Mutating a minibinder against a cellulose binding domain

The starting design is a 78-residue minibinder aimed at a cellulose binding domain-containing protein from Pseudonocardiaceae.

Target: MANLNSRGLCAGMISTATGRAVAPTGGSDPGNPPPSGGSCTATYRTSQQWGDRFNGEVTIRAGSAAITSWTATVRLTSPQRVSTTWSGTPSWDSSGIVMTMRPNGNGNLGPGASTTFGFTVMANGQWATPAVSCATP

Starting binder: QNFEENIILIGLEPDEMRRVVRLVRRVVRRHGIRAIIKKLDDTLIMVQVPSRRTARRLARLLRRMARRNGLKAYVNGQ

Structure prediction before any mutation:
Amino acid sequence: MANLNSRGLCAGMISTATGRAVAPTGGSDPGNPPPSGGSCTATYRTSQQWGDRFNGEVTIRAGSAAITSWTATVRLTSPQRVSTTWSGTPSWDSSGIVMTMRPNGNGNLGPGASTTFGFTVMANGQWATPAVSCATP
Amino acid sequence: QNFEENIILIGLEPDEMRRVVRLVRRVVRRHGIRAIIKKLDDTLIMVQVPSRRTARRLARLLRRMARRNGLKAYVNGQ
Repeated sequence: MANLNSRGLCAGMISTATGRAVAPTGGSDPGNPPPSGGSCTATYRTSQQWGDRFNGEVTIRAGSAAITSWTATVRLTSPQRVSTTWSGTPSWDSSGIVMTMRPNGNGNLGPGASTTFGFTVMANGQWATPAVSCATP
Repeated sequence: QNFEENIILIGLEPDEMRRVVRLVRRVVRRHGIRAIIKKLDDTLIMVQVPSRRTARRLARLLRRMARRNGLKAYVNGQ
């Protein structure tokens, strides 16, 4: 649903001009997870696009056992920058292109359960899909 | 009520912010929808509602009403 960005739409009001996440078929917890329980995976999609911006949504899913926290890494491509976040607590590396996201009230997940956090990227001409991953402490 | 889980995001250009906020307030009032409206930055509004069904309904209403009023607002629901 909603595939290409909305950048070419002027007076048109397209609700979810989000493309499908263009790419990240890979990338997240590798195929040799720790013993079941306590693991998580992250998947990404671009949910909206307008102007020079897009919203990313990351789904964090617990493995076979419950988890009480998670840490996600969102890696951008320069000169992208995050302008705002929701449903998580961000911190950045010194470059400003690697964001670490920690839970904000949504860290407890039962087996197989999921939660979502989001952020807005100012593309600044760079439209690469952010790479995401998840880990548990 | 799980307001945190039922979020509508509205992308917009900064010069549309006042008009879009006014529209959102009008729609929620007229339809009796409980909502929390937050300006996340100059180009993004978040609207939190009590249920997924309400989020879907409100997103559809907002898309329709923004179109009718010629507002450049990009609504994502769920």

Binder L9 and Y74 form backbone hydrogen bonds with target Q48, and binder L12 and T43 with target W50. Binder strand residues L9, L40, L44 and M46 rest against target W86. All structures and binding outcomes here are computed, and none is measured. Every mutation is in the binder, and only a predicted improvement replaces the parent sequence.

Problem: Is L44M predicted to weaken or strengthen association with the target?

Solution: It weakens it greatly. Methionine meets target W50 and W86 as the strand 3 leucine does, but the binder shifts and its L12 loses the backbone bond to W50. The longer side chain may fit less neatly.

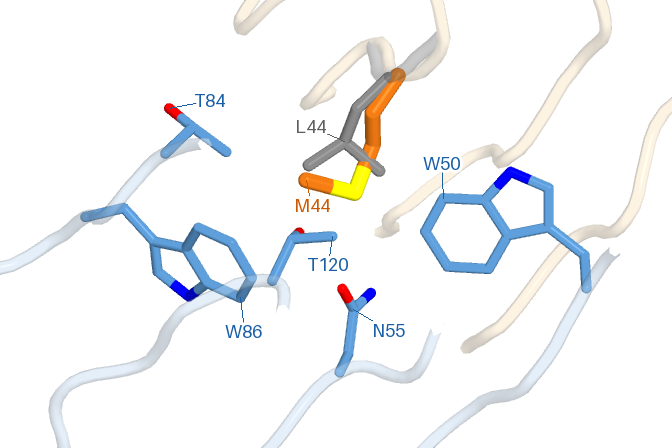
L44M near target W50 and W86, with the old side chain gray, the new one orange and target residues blue. Here and below, any dashes link polar atoms that lie close in one sampled model; the discussion ignores those that don't recur across predictions.

Problem: With L12W+L40Y, would the modelled complex be more or less stable?

Solution: Much less stable. The binder docks differently, with loop position 12 trading its backbone bond to target W50 for contact with target G12 and I14. Strand position 40 leaves target W86 and only grazes target T84. Either bulky ring could be responsible.

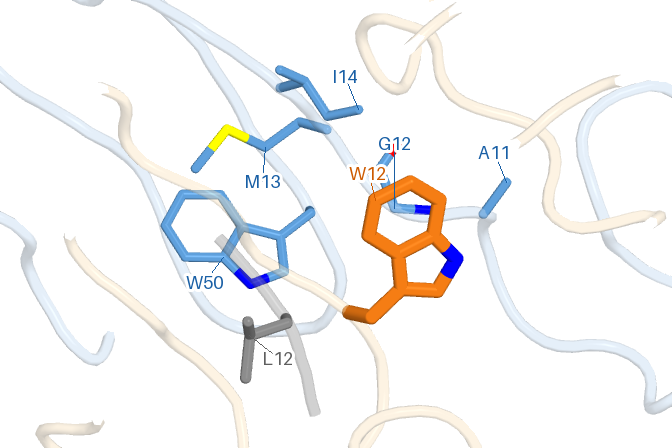
L12W with target G12, I14 and W50.

Problem: If V75N were made, would predicted binding suffer?

Solution: Yes, it would. The loop valine merely brushes target Q48, and asparagine finds no lasting partner. The binder shifts and its E5 reaches target R20, but these contacts do not explain the decline.

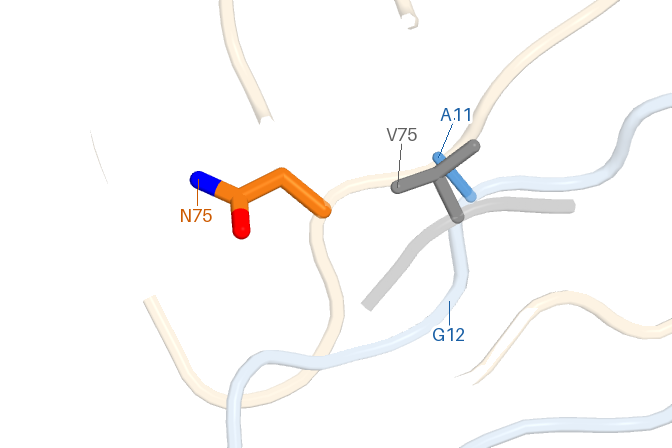
V75N near target A11 and G12.

Problem: Is it true that L9G+Y74L would leave predicted binding unaffected?

Solution: No, it would drop steeply, with no reliable placement of the binder. Glycine removes the side chain lying on target W86, and leucine replaces the ring against target W50. Both positions also make backbone bonds to target Q48, so either change could matter.

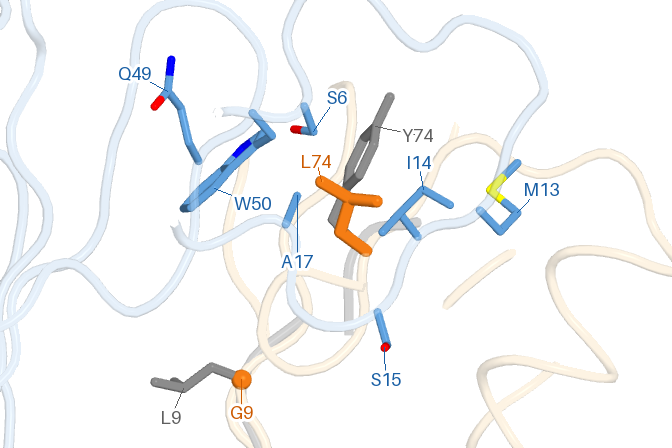
L9G+Y74L laid onto the parent's pose, near target S6, I14 and W50.

Problem: Does L9F weaken or strengthen the computed association?

Solution: It weakens it sharply. Phenylalanine touches target W86 and Q48, but in a different binding arrangement that lacks leucine's backbone bond to Q48. The ring may be too large for the original fit.

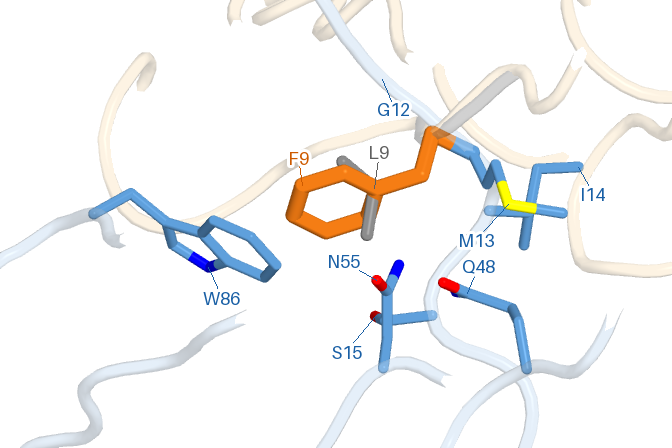
L9F with target Q48 and W86.

Problem: Would L12V+K72M make the predicted complex more or less stable?

Solution: Far less stable, and its arrangement becomes uncertain. In the parent, binder L12 bonds to target W50 through its backbone, while loop residue K72 has no consistent contact. Valine's branching might strain that backbone, but the two effects cannot be separated.

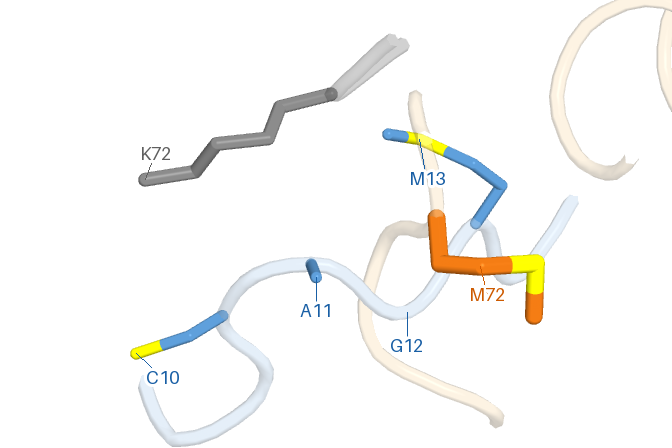
K72M laid onto the parent's pose, near target C10 through M13.

Problem: Would L9I hurt predicted binding?

Solution: No, binding would improve, and this mutant becomes the parent sequence. Isoleucine keeps the backbone bond to target Q48 and the contact with target W86, and its branching near the backbone may suit strand 1. The binder slides, bringing its L40, D41 and L44 to target T84, while its D41 releases target S83 and its T43 releases target W50.

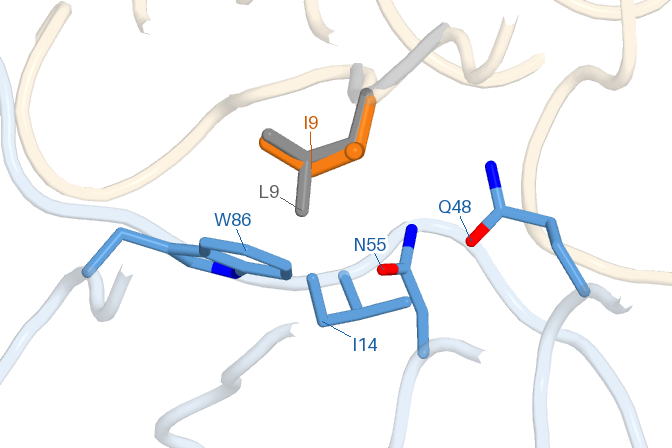
L9I with target Q48, N55 and W86.

Problem: Is predicted binding indifferent to L12F?

Solution: No, it drops. The backbone bond to target W50 survives, and a shift brings binder L44 onto target W86. The ring adds no contact of its own, and the reason for the loss is unclear.

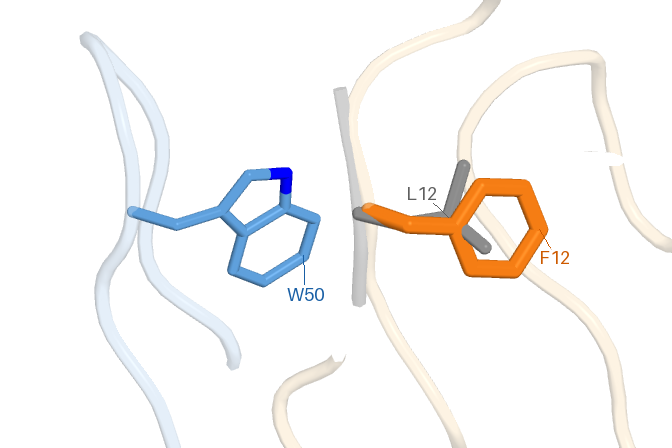
L12F beside target W50.

Problem: Is E13K+L40S expected to weaken or strengthen the association?

Solution: It weakens it greatly. Loop position 13 reverses charge and loses its faint contact with target W50 and G51. Serine hydrogen-bonds to target T84 where leucine packed, while binder D41 leaves T84 for a salt bridge with target R53, and binder N76 comes off target Q48. The new polar links apparently cannot cover the losses.

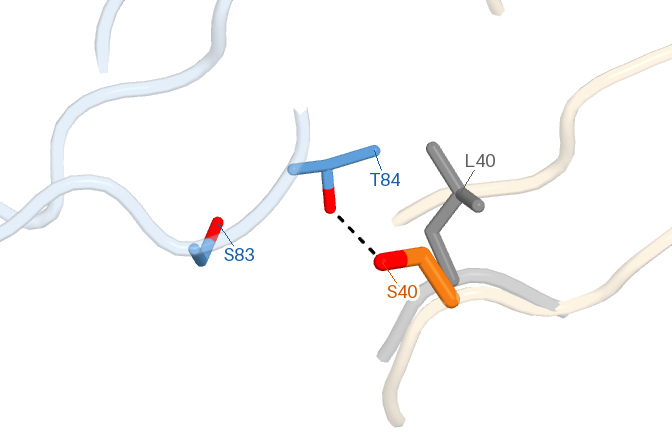
L40S with target S83 and T84.

Problem: With Y74V, would the modelled complex be more or less stable?

Solution: Much less stable. Valine retains the backbone bond and packing with target Q48 but no longer reaches target W50, and the binder shifts. This suggests that tyrosine's broad ring against the tryptophan matters.

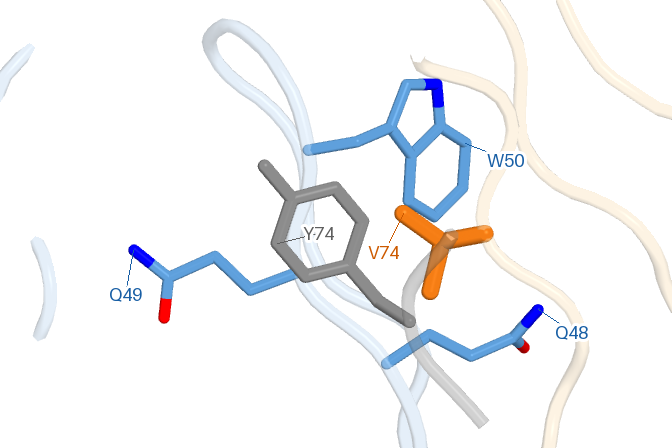
Y74V with target Q48, Q49 and W50.

Problem: If I7R+L12S were made, would predicted binding suffer?

Solution: Yes, severely, leaving no dependable model of the complex. A charge replaces the nonpolar strand 1 residue against target W86, and a small polar residue takes the loop position bonded to target W50. Either could be the cause.

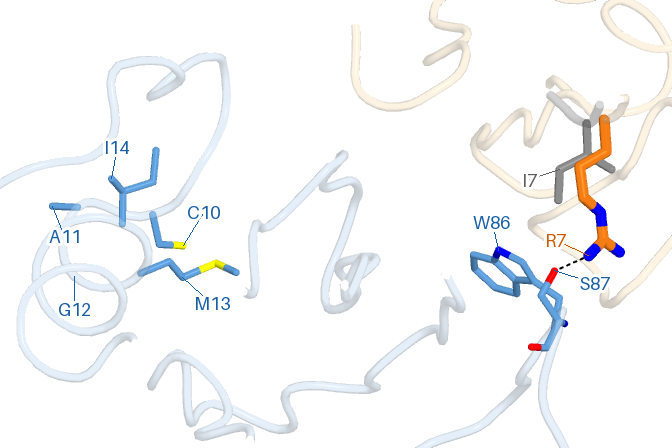
I7R near target W86 and S87.

Problem: Is it true that N76L would leave predicted binding unaffected?

Solution: No, it would fall steeply. The loop asparagine touches target Q48 and hydrogen-bonds to target E57, a bond leucine's side chain cannot make. Leucine lies against target M13, S47 and Q48, and the backbone bond to Q48 passes from binder I9 to binder G11. The asparagine probably helps hold the alignment.

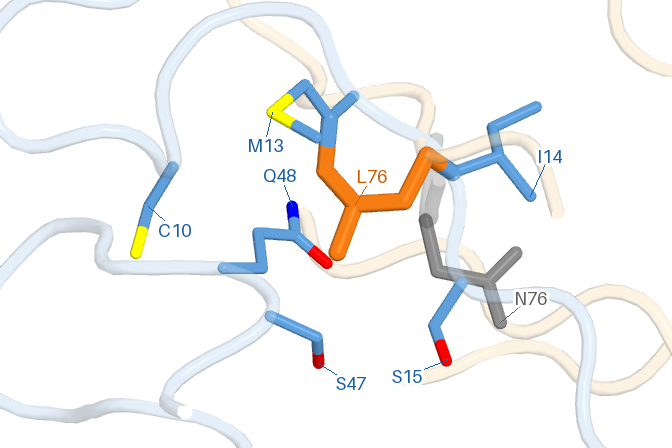
N76L with target M13, S47 and Q48.

Problem: Does F3L+Q48Y weaken or strengthen the computed association?

Solution: It weakens it greatly. Neither binder position, 3 in a loop or 48 in strand 3, steadily touches the target before or after. The binder shifts, its N2 and E4 reaching target S114 through T116, but the contacts leave the loss unexplained.

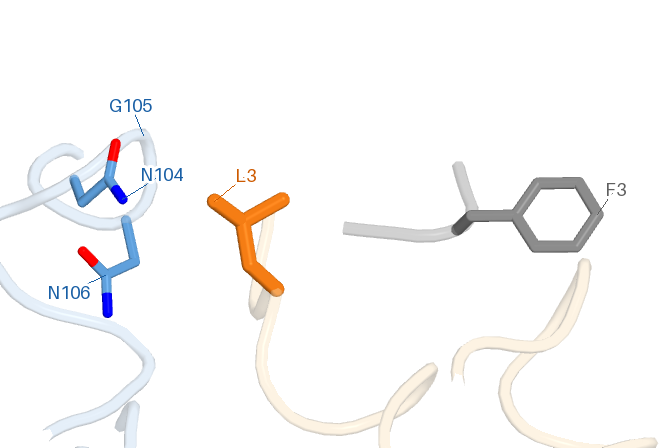
F3L near target N104, G105 and N106.

Problem: Would I10T make the predicted complex more or less stable?

Solution: Far less stable. The strand 1 isoleucine only skims target Q48, whereas threonine hydrogen-bonds to it and touches target W50 in a different docking arrangement. Isoleucine's nonpolar bulk may support the binder's own fold.

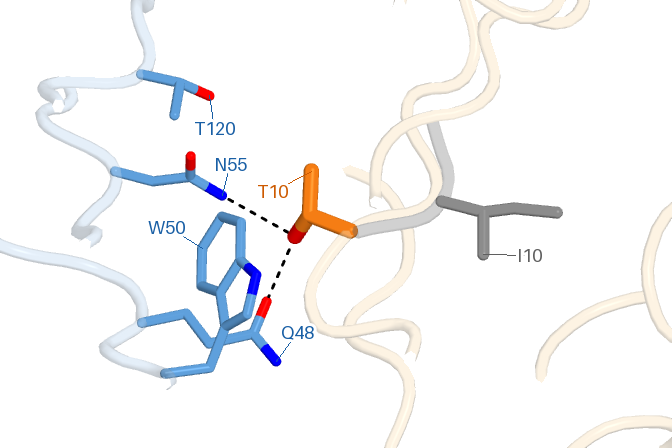
I10T with target Q48 and W50.

Problem: Would I10E hurt predicted binding?

Solution: Yes, though less than I10T. The binder again docks differently, with glutamate leaving the vicinity of target Q48 to lie on target W86 and hydrogen-bond to target S87. Both polar replacements gain contacts, yet seem to upset the parent's arrangement.

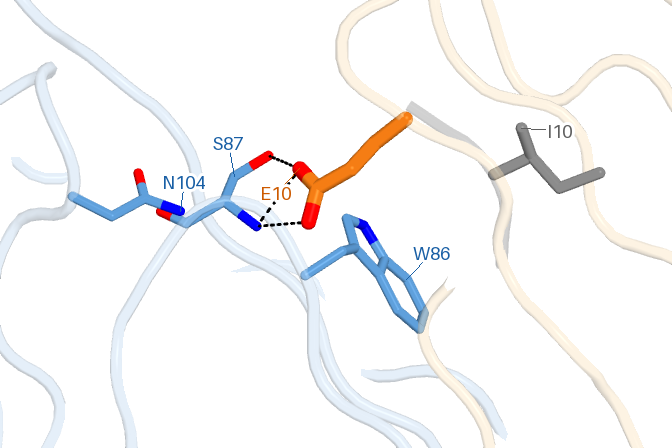
I10E with target W86 and S87.

Problem: Is predicted binding indifferent to E4R+L44N?

Solution: No, it rises, and both mutations are kept. Loop position 4 has no lasting target contact with either charge. Position 44 exchanges packing on target W50 and T84 for hydrogen bonds to target N55 and T120, and binder D41 replaces binder L40 in packing against T84. An amide plausibly suits these polar neighbors, but neither mutation is tested alone.

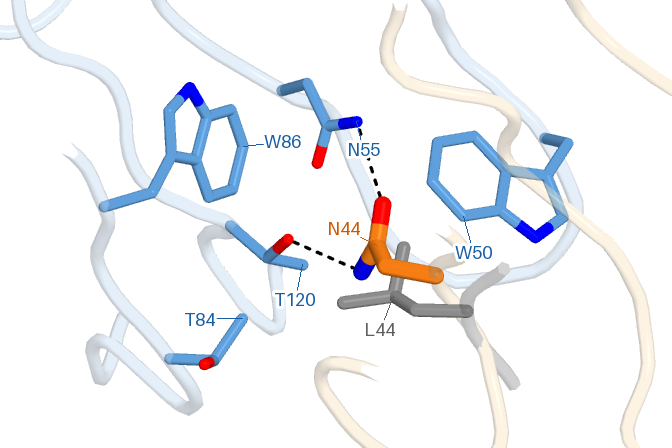
L44N with target W50, N55, T84 and T120.

The best design carries E4R+L9I+L44N. It is predicted to bind far better than the start, with a confidently modelled interface.

Final binder: QNFRENIIIIGLEPDEMRRVVRLVRRVVRRHGIRAIIKKLDDTNIMVQVPSRRTARRLARLLRRMARRNGLKAYVNGQ

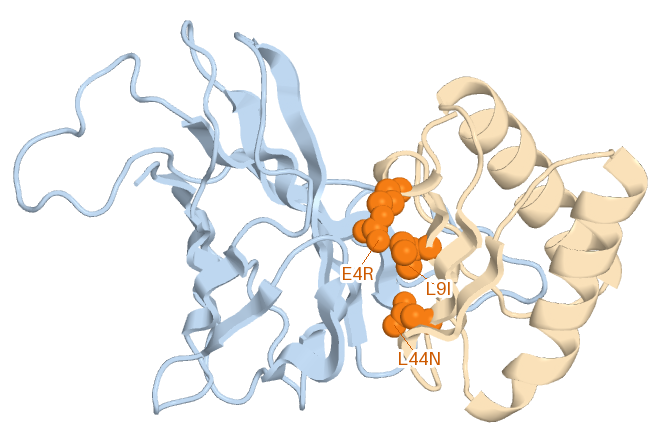
The final complex, with the target pale blue, the binder pale orange and the mutated side chains as orange spheres.

The predictions favor a binder that hydrogen-bonds through its backbone to target Q48 from positions 9 and 74, to target W50 from position 12, and to target R45 from position 77. Against the target's tryptophans they favor nonpolar bulk: binder I9, L40 and M46 on W86, and the ring of binder Y74 on W50. Polar partners complete the interface, with binder T43 at target R53, binder N76 at target E57 and, on the evidence of a paired change, binder N44 at target N55 and T120.

They disfavor phenylalanine at binder positions 9 and 12, threonine or glutamate at 10, methionine at 44, valine at 74, asparagine at 75 and leucine at 76. A new contact is no guarantee of better predicted binding, especially when the binder must dock differently to make it.